Student: What is the target, and where does the binder sit?

Tutor: It is the lichenan-specific phosphotransferase enzyme IIA component from Clostridium. The binder, a nanobody, sits against helices that mix nonpolar and polar side chains. All structures and binding effects here are computed, not measured.

Student: Here is the target sequence: MEETVLNLIMHTGEARMYAAEAISSAKSNDYIKAKKLIQKANEELGYAHNSQSSIIQGEKEKENNEISLLLMHGEDHLMTVMLFIDIAREIVEVYEKFSNI

And here is the starting nanobody: QVQLQESGGGLVQAGGSLRLSCAASGRTSSINEMGWFRQAPGTEREFVAAILWRYEAPYYADSVKGRFTISIDKAKNTVYLQMNSLKPEDTAVYYCAASNGYNLLLSADYWGQGTQVTVSS

Here is the predicted structure of the unmutated complex.
């Protein structure tokens, strides 16, 4: 379980990095790269979500109801990164729209 | 209130392919995740695949990884399960599920009625 939660945190970190790079690319008028970076962020989110689902399945199979601070920290990363990707996608769209004016 | 309608089940030989569809109707804007579960006779319902709607981020059970692909068509509010390299062990009733939450394994808020998939030797 601890290794799986660390994988969740790692993948959310990668997703956050790609989303931040997408915004930077949009600021530099490279919208093709920005969109590809959003796609990479989505892929990393999928891997993090896989890790979350594996943790949930393991919890259901065990009789232990203990919730760790590490697991709660991992969930905070996942929820925060989902929101950040949503906002990054909108920001990229805004920069692209202004470039067409 | 969301209604889920599966289609595409049937009989196929081992090694073959099927594509399942699940169309969502009603108040679909609240759906965050959709996916598939399956149940063979005498077994517990098991997770197959899911996808986070806005991110198009798929997740698979280990038993189907590399053989099954989940995808979406947002214009049609439809999720697809492409099932390749089918095995007799894949024989089951396949259920579409949807959640307003962020993990289908924790909570599925809506279920379809199921579609039968039978894989013969």

How do they meet?

Tutor: We number sequentially along each chain, without an antibody scheme. In the binder's CDR2, L52 rests on target H49 and M82, R54 pairs with D86, Y55 lies against L45, M82, I85 and D86, and Y59 touches N50 and S53. In CDR3, Y102 meets M79 and M82, while N103, L105 and L106 gather around I56. Substitutions always refer to the binder.

Student: Does R to P at position 54, with L to V at 106, make it stick better?

Tutor: No, predicted binding is worse, with no reliable pose. Proline cannot keep arginine's salt bridge to target D86, and valine has less reach toward I56. Either could be responsible.

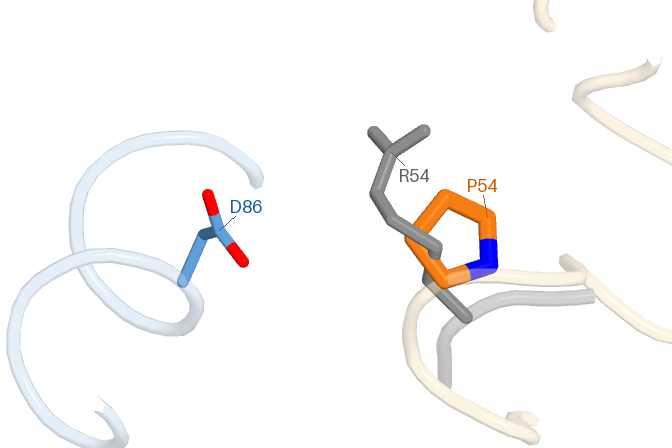
R to P at position 54 near target D86, with the old side chain gray, the new one orange and target residues blue. In every panel, a dashed line is a polar contact in that particular model; the text counts only contacts that most of the models share.

Student: Stronger, weaker or no change: L to R at position 52, with P to T at 58?

Tutor: A weaker binder is predicted, and its placement is uncertain. Arginine brings charge where leucine lay against target H49 and M82, which may suit that surface poorly. P58 only grazed G46 and N50, but its replacement could matter too.

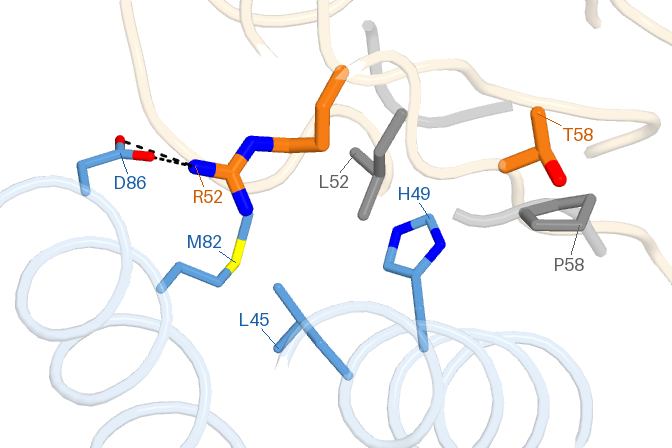
L to R at position 52 and P to T at 58, with target L45, H49, M82 and D86.

Student: True or false: R to S at position 54, with Y to S at 55, favors binding.

Tutor: False; it is predicted to disfavor binding, and no dependable pose emerges. Serine supplies neither the charge that paired with target D86 nor the ring that covered L45, M82 and I85.

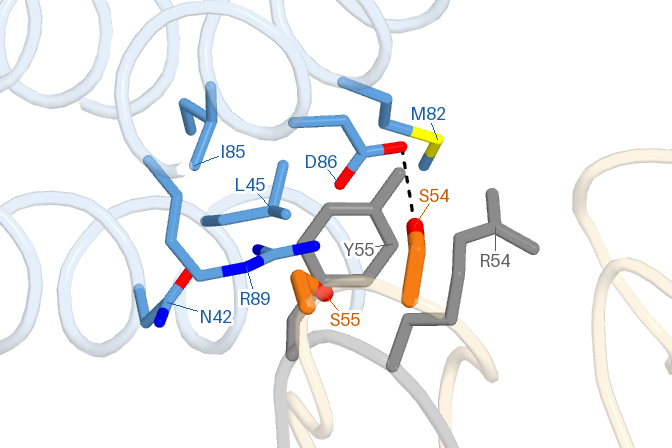
R to S at position 54 and Y to S at 55, with target L45, M82, I85 and D86.

Student: True or false: L to H at position 52 costs some binding.

Tutor: True, the model loses binding and cannot place the nanobody confidently. Leucine's flexible, nonpolar shape presumably fits against target H49 and M82 better than a flat, polar ring.

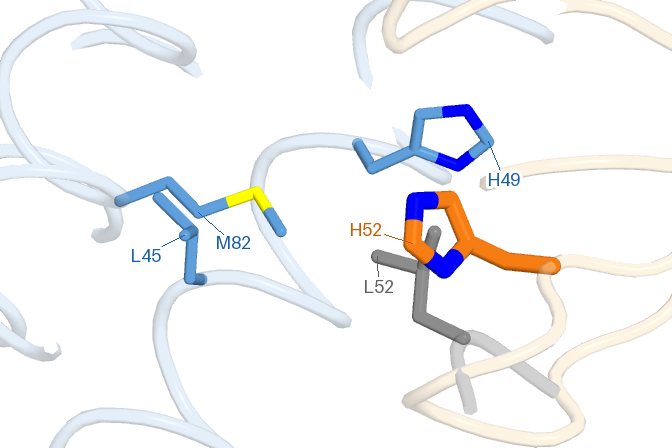
L to H at position 52, with target L45, H49 and M82.

Student: How does P to T at position 58, with S to N at 107, change binding?

Tutor: It erodes predicted binding and leaves the pose unsettled. P58 scarcely reaches the target and S107 has no lasting contact, so contacts don't explain this.

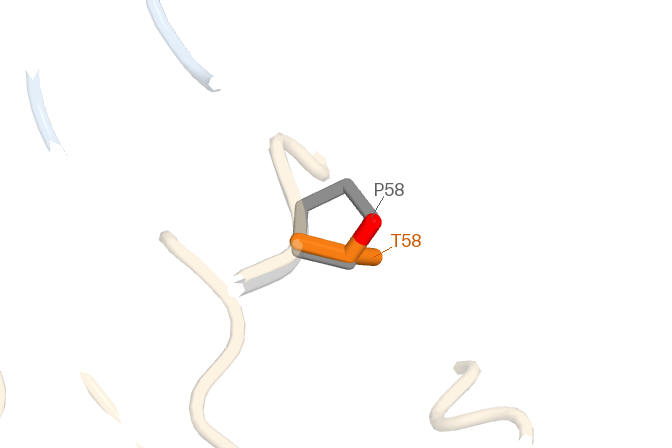
P to T at position 58, with the variant overlaid on the earlier pose and no target residue close enough to draw.

Student: Does Y to F at position 55 raise, lower or preserve binding?

Tutor: It lowers it in the prediction, with no trustworthy pose. Tyrosine hydrogen-bonded to target D86 and the backbone of M82. Phenylalanine keeps the ring but lacks the hydroxyl, suggesting that those bonds matter alongside the packing.

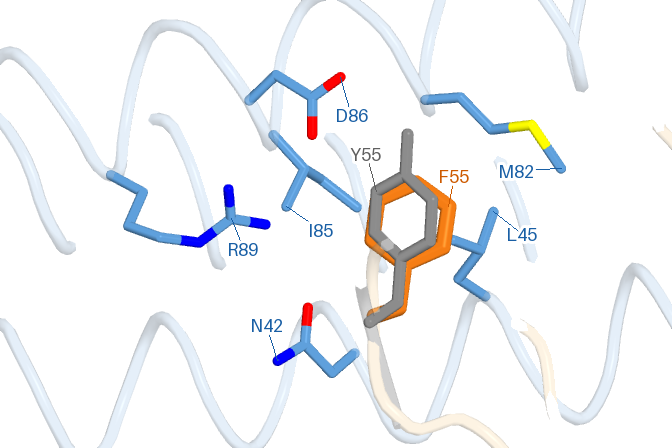
Y to F at position 55, overlaid on the earlier pose, with target L45, M82, I85 and D86.

Student: Does Y to Q at position 59 help it stick?

Tutor: Yes, predicted binding improves greatly. Tyrosine lay against target N50 and S53, whereas glutamine hydrogen-bonds to S53. A slimmer amide probably suits this polar patch and lets the loops settle: the binder's R54 gains a backbone hydrogen bond with R89, and its L105 reaches Q57. This becomes the best design so far, and we build on it.

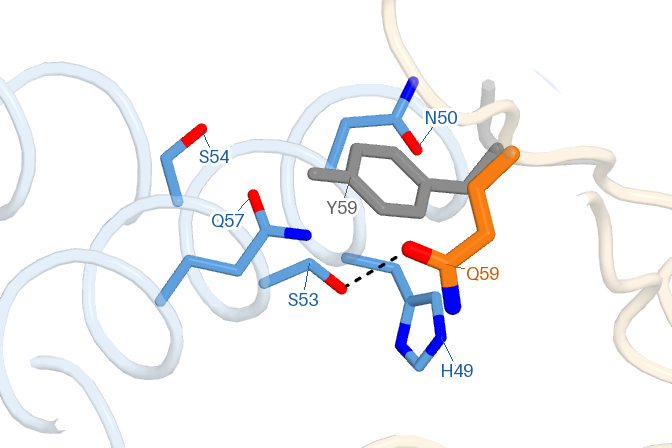
Y to Q at position 59, with target N50, S53 and Q57.

Student: Which bin fits Y to F at position 102, with L to M at 106?

Tutor: No real change is predicted. Phenylalanine covers target M79 and M82 as tyrosine did, with a backbone hydrogen bond to H49, and methionine takes over against I56. The hydroxyl at 102 seems dispensable. Neither substitution is kept.

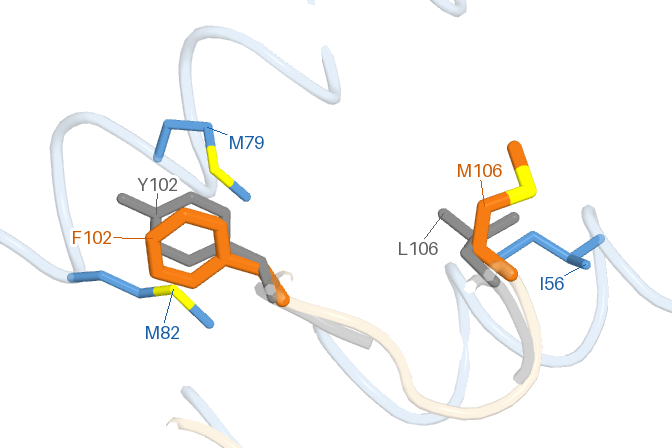
Y to F at position 102 and L to M at 106, with target I56, M79 and M82.

Student: True or false: Y to L at position 55, with Y to H at 102, favors binding.

Tutor: False; predicted binding is far worse. Leucine touches only target N42, giving up tyrosine's hydrogen bonds and broad packing. Histidine keeps M79 and bonds to E75 but loses M82. The pose shifts, and the binder's R54 moves toward N42 and L45. Both substitutions withdraw from M82, so both may contribute.

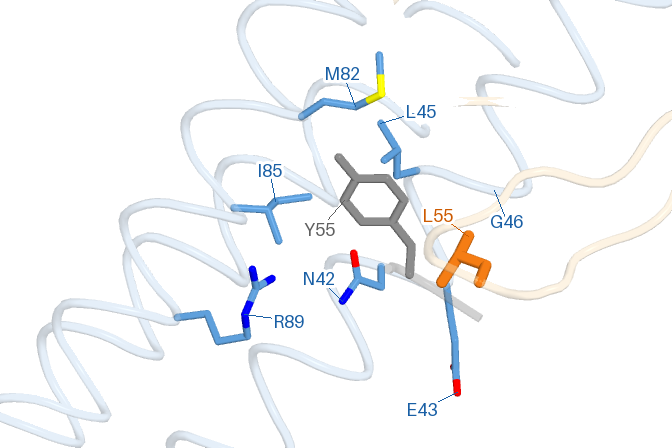
Y to L at position 55, with target N42, L45, M82 and I85.

Student: True or false: R to K at position 54 costs binding.

Tutor: False; predicted binding is retained at about the same level. Lysine keeps the salt bridge to target D86. The backbone hydrogen bond with R89 goes, but so does the close approach to its like charge, perhaps an even trade. Arginine stays.

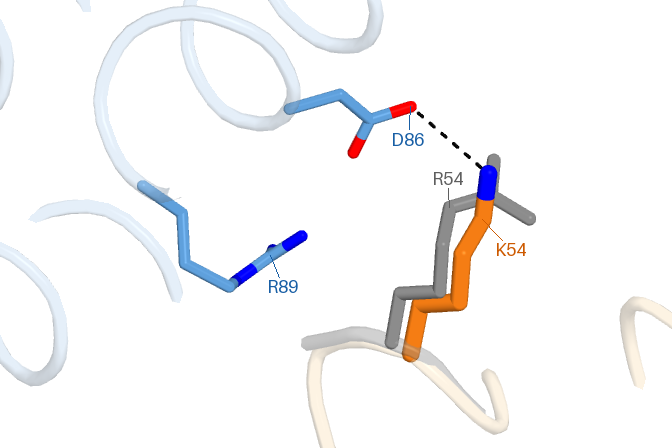
R to K at position 54, with target D86 and R89.

Student: What does P to T at position 58 do on its own?

Tutor: It sharply erodes predicted binding, leaving no convincing pose. Proline merely brushes target N50, so lost contact explains little. Its ring restricts the backbone and may hold CDR2 in a useful shape.

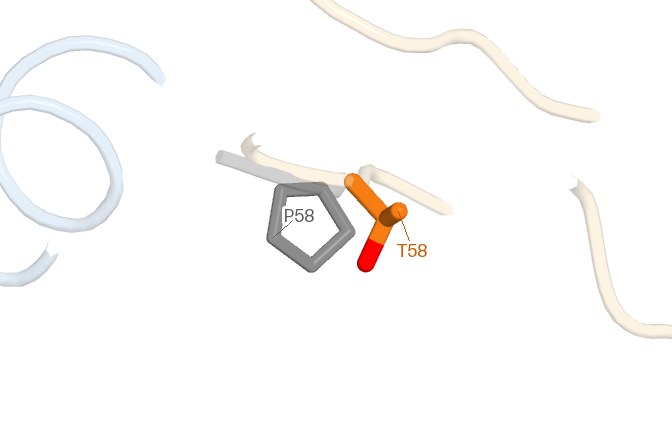
P to T at position 58, with no target residue close enough to draw.

Student: Does N to D at position 103 raise, lower or preserve binding?

Tutor: It lowers predicted binding greatly. Asparagine hydrogen-bonded to target Q52 and S53 and nestled against H49 and I56. Aspartate loses these contacts and lies near E75, while the binder's L105 leaves S53. The size is similar, so the likely causes are repulsion between acids and loss of the amide's hydrogen-bond donor.

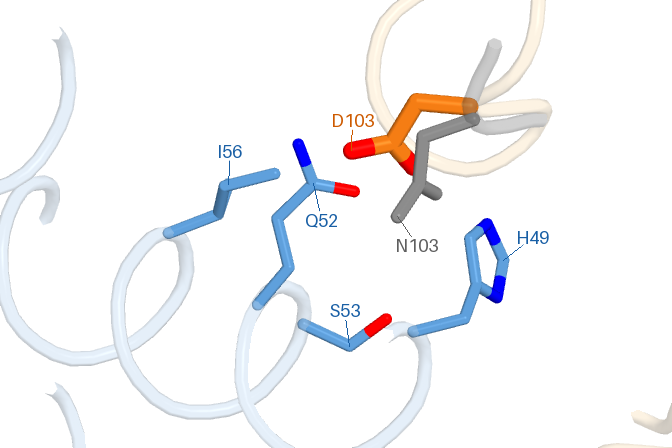
N to D at position 103, with target H49, Q52, S53 and I56.

Student: Would L to F at position 105 make it stick better?

Tutor: No, modelled binding is worse. Phenylalanine keeps target Q57 but loses leucine's contact with S53 and the backbone hydrogen bond with K60. The binder's N103 also loses its bonds to Q52 and S53 and its contact with I56, so the ring may be displacing the loop.

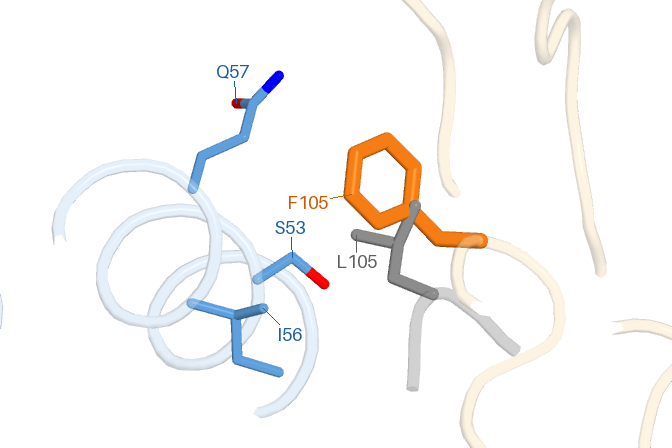
L to F at position 105, with target S53, I56 and Q57.

Student: How would you sort Y to Q at position 55, with Q to Y at 59?

Tutor: As a much weaker binder, by prediction. Glutamine at 55 bonds to target N42 and touches L45, but abandons M82, I85 and D86. Tyrosine at 59 trades the S53 hydrogen bond for packing on H49 and S53. That reverses the earlier gain, so position 55 cannot take all the blame.

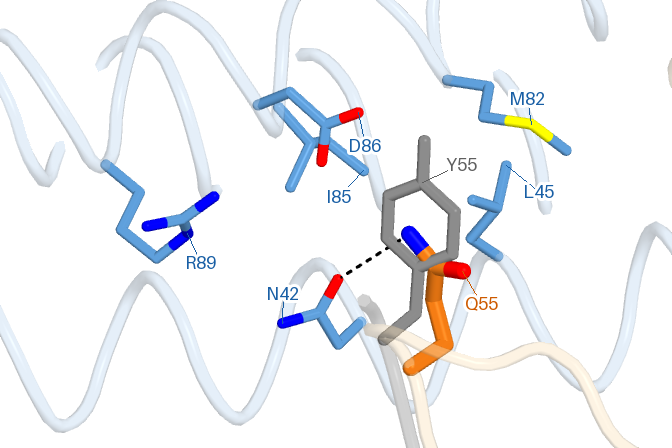
Y to Q at position 55, with target N42, L45, M82, I85 and D86.

Student: True or false: P to T at position 58, with Q to Y at 59, favors binding.

Tutor: False; it is expected to disfavor binding strongly. Position 58 gains a backbone hydrogen bond with target N50, but 59 loses its bond to S53. The binder's R54 also loses its bond with R89, and Y55 its packing on D86. Each substitution is unfavorable separately, and pairing them brings no rescue.

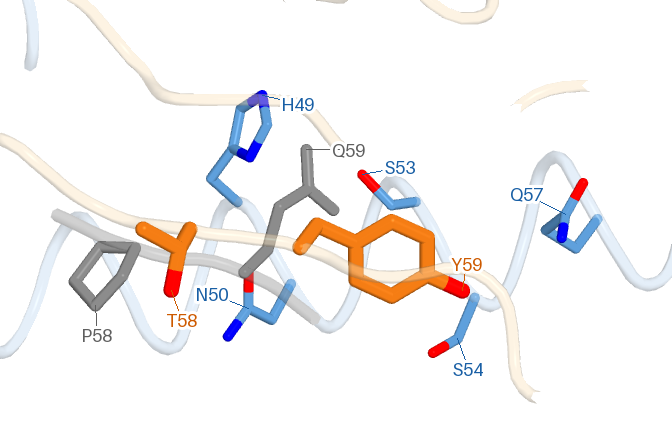
P to T at position 58 and Q to Y at 59, with target N50 and S53.

Student: True or false: S to N at position 107 alone costs binding.

Tutor: False; computed binding holds about level, and serine stays. Neither side chain makes a persistent target contact. This points to position 58 as the likelier cause when the two changed together.

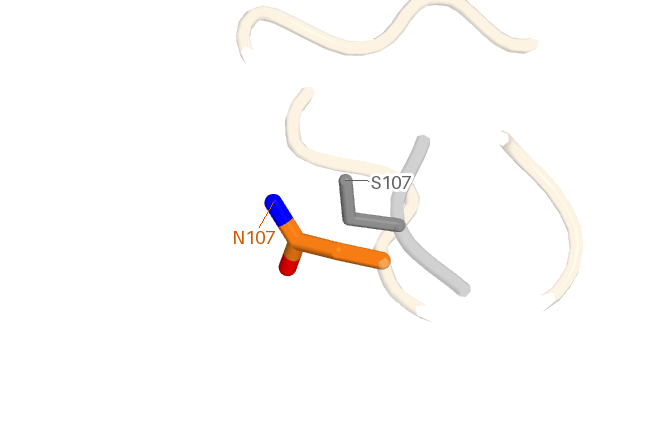
S to N at position 107, with no target residue close enough to draw.

Student: What follows from Y to L at position 102, with L to Q at 106?

Tutor: It boosts predicted binding. Leucine keeps target M79 and M82, adds Q52 and L78, and makes a backbone hydrogen bond with H49. Glutamine stays against I56 while adding a hydrogen bond to E75. Branched packing and an amide beside an acid are both plausible gains, though we cannot separate them. Both carry forward in the new best design so far.

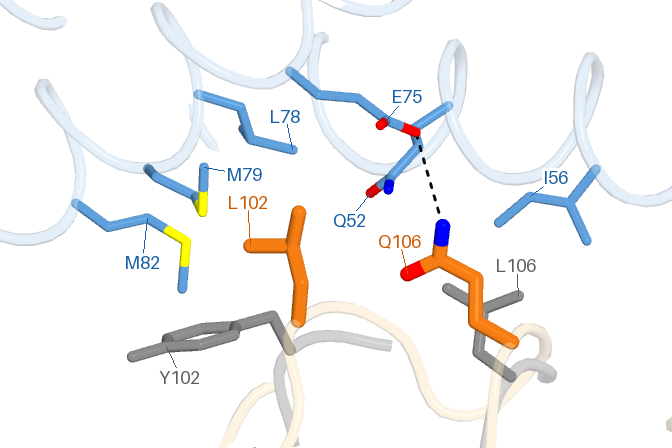
Y to L at position 102 and L to Q at 106, with target I56, E75, L78, M79 and M82.

Student: Does L to Y at position 52, with L to W at 102, raise, lower or preserve binding?

Tutor: It lowers predicted binding greatly, and no credible pose remains. L52 rested on target H49, and L102 fitted among Q52, L78, M79 and M82. The large rings may crowd those spaces, although tyrosine and phenylalanine were accommodated at 102.

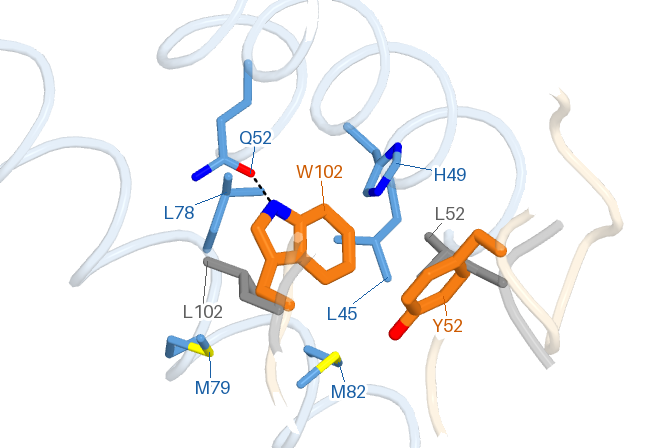
L to Y at position 52 and L to W at 102, with target H49, L78, M79 and M82.

Student: Which design is best overall?

Tutor: The one with Q59, L102 and Q106. It is predicted to bind far better than the start, with moderate confidence in its interface. Its sequence is: QVQLQESGGGLVQAGGSLRLSCAASGRTSSINEMGWFRQAPGTEREFVAAILWRYEAPQYADSVKGRFTISIDKAKNTVYLQMNSLKPEDTAVYYCAASNGLNLLQSADYWGQGTQVTVSS

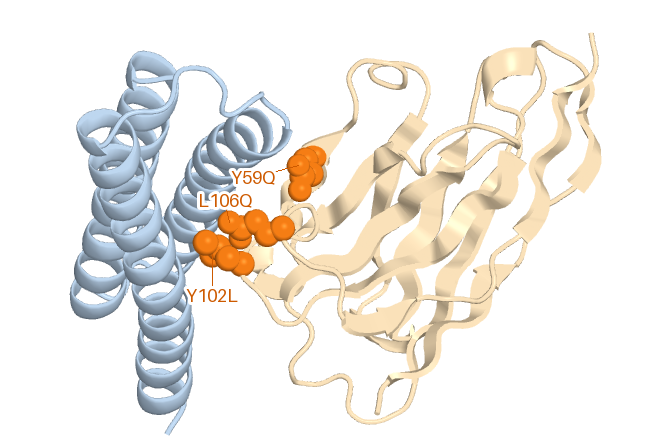
The final complex, with the target pale blue, the binder pale orange and side chains that differ from the start as orange spheres.

Student: So what does this target want from a binder?

Tutor: The predictions favor nonpolar packing edged with well-placed polar groups. In CDR2, that means leucine at 52 against target H49, a positive charge at 54 for D86, and tyrosine at 55 to cover L45, M82 and I85 while hydrogen-bonding. Proline is preferred at 58, and glutamine at 59 for S53.

In CDR3, they favor leucine at 102 against target L78, M79 and M82, paired with glutamine at 106 for E75. Position 103 suits a neutral amide bonding to Q52 and S53, and 105 suits leucine. They argue against removing the hydroxyl at 55, threonine at 58, an acid at 103, and rings at 52, 59 or 105.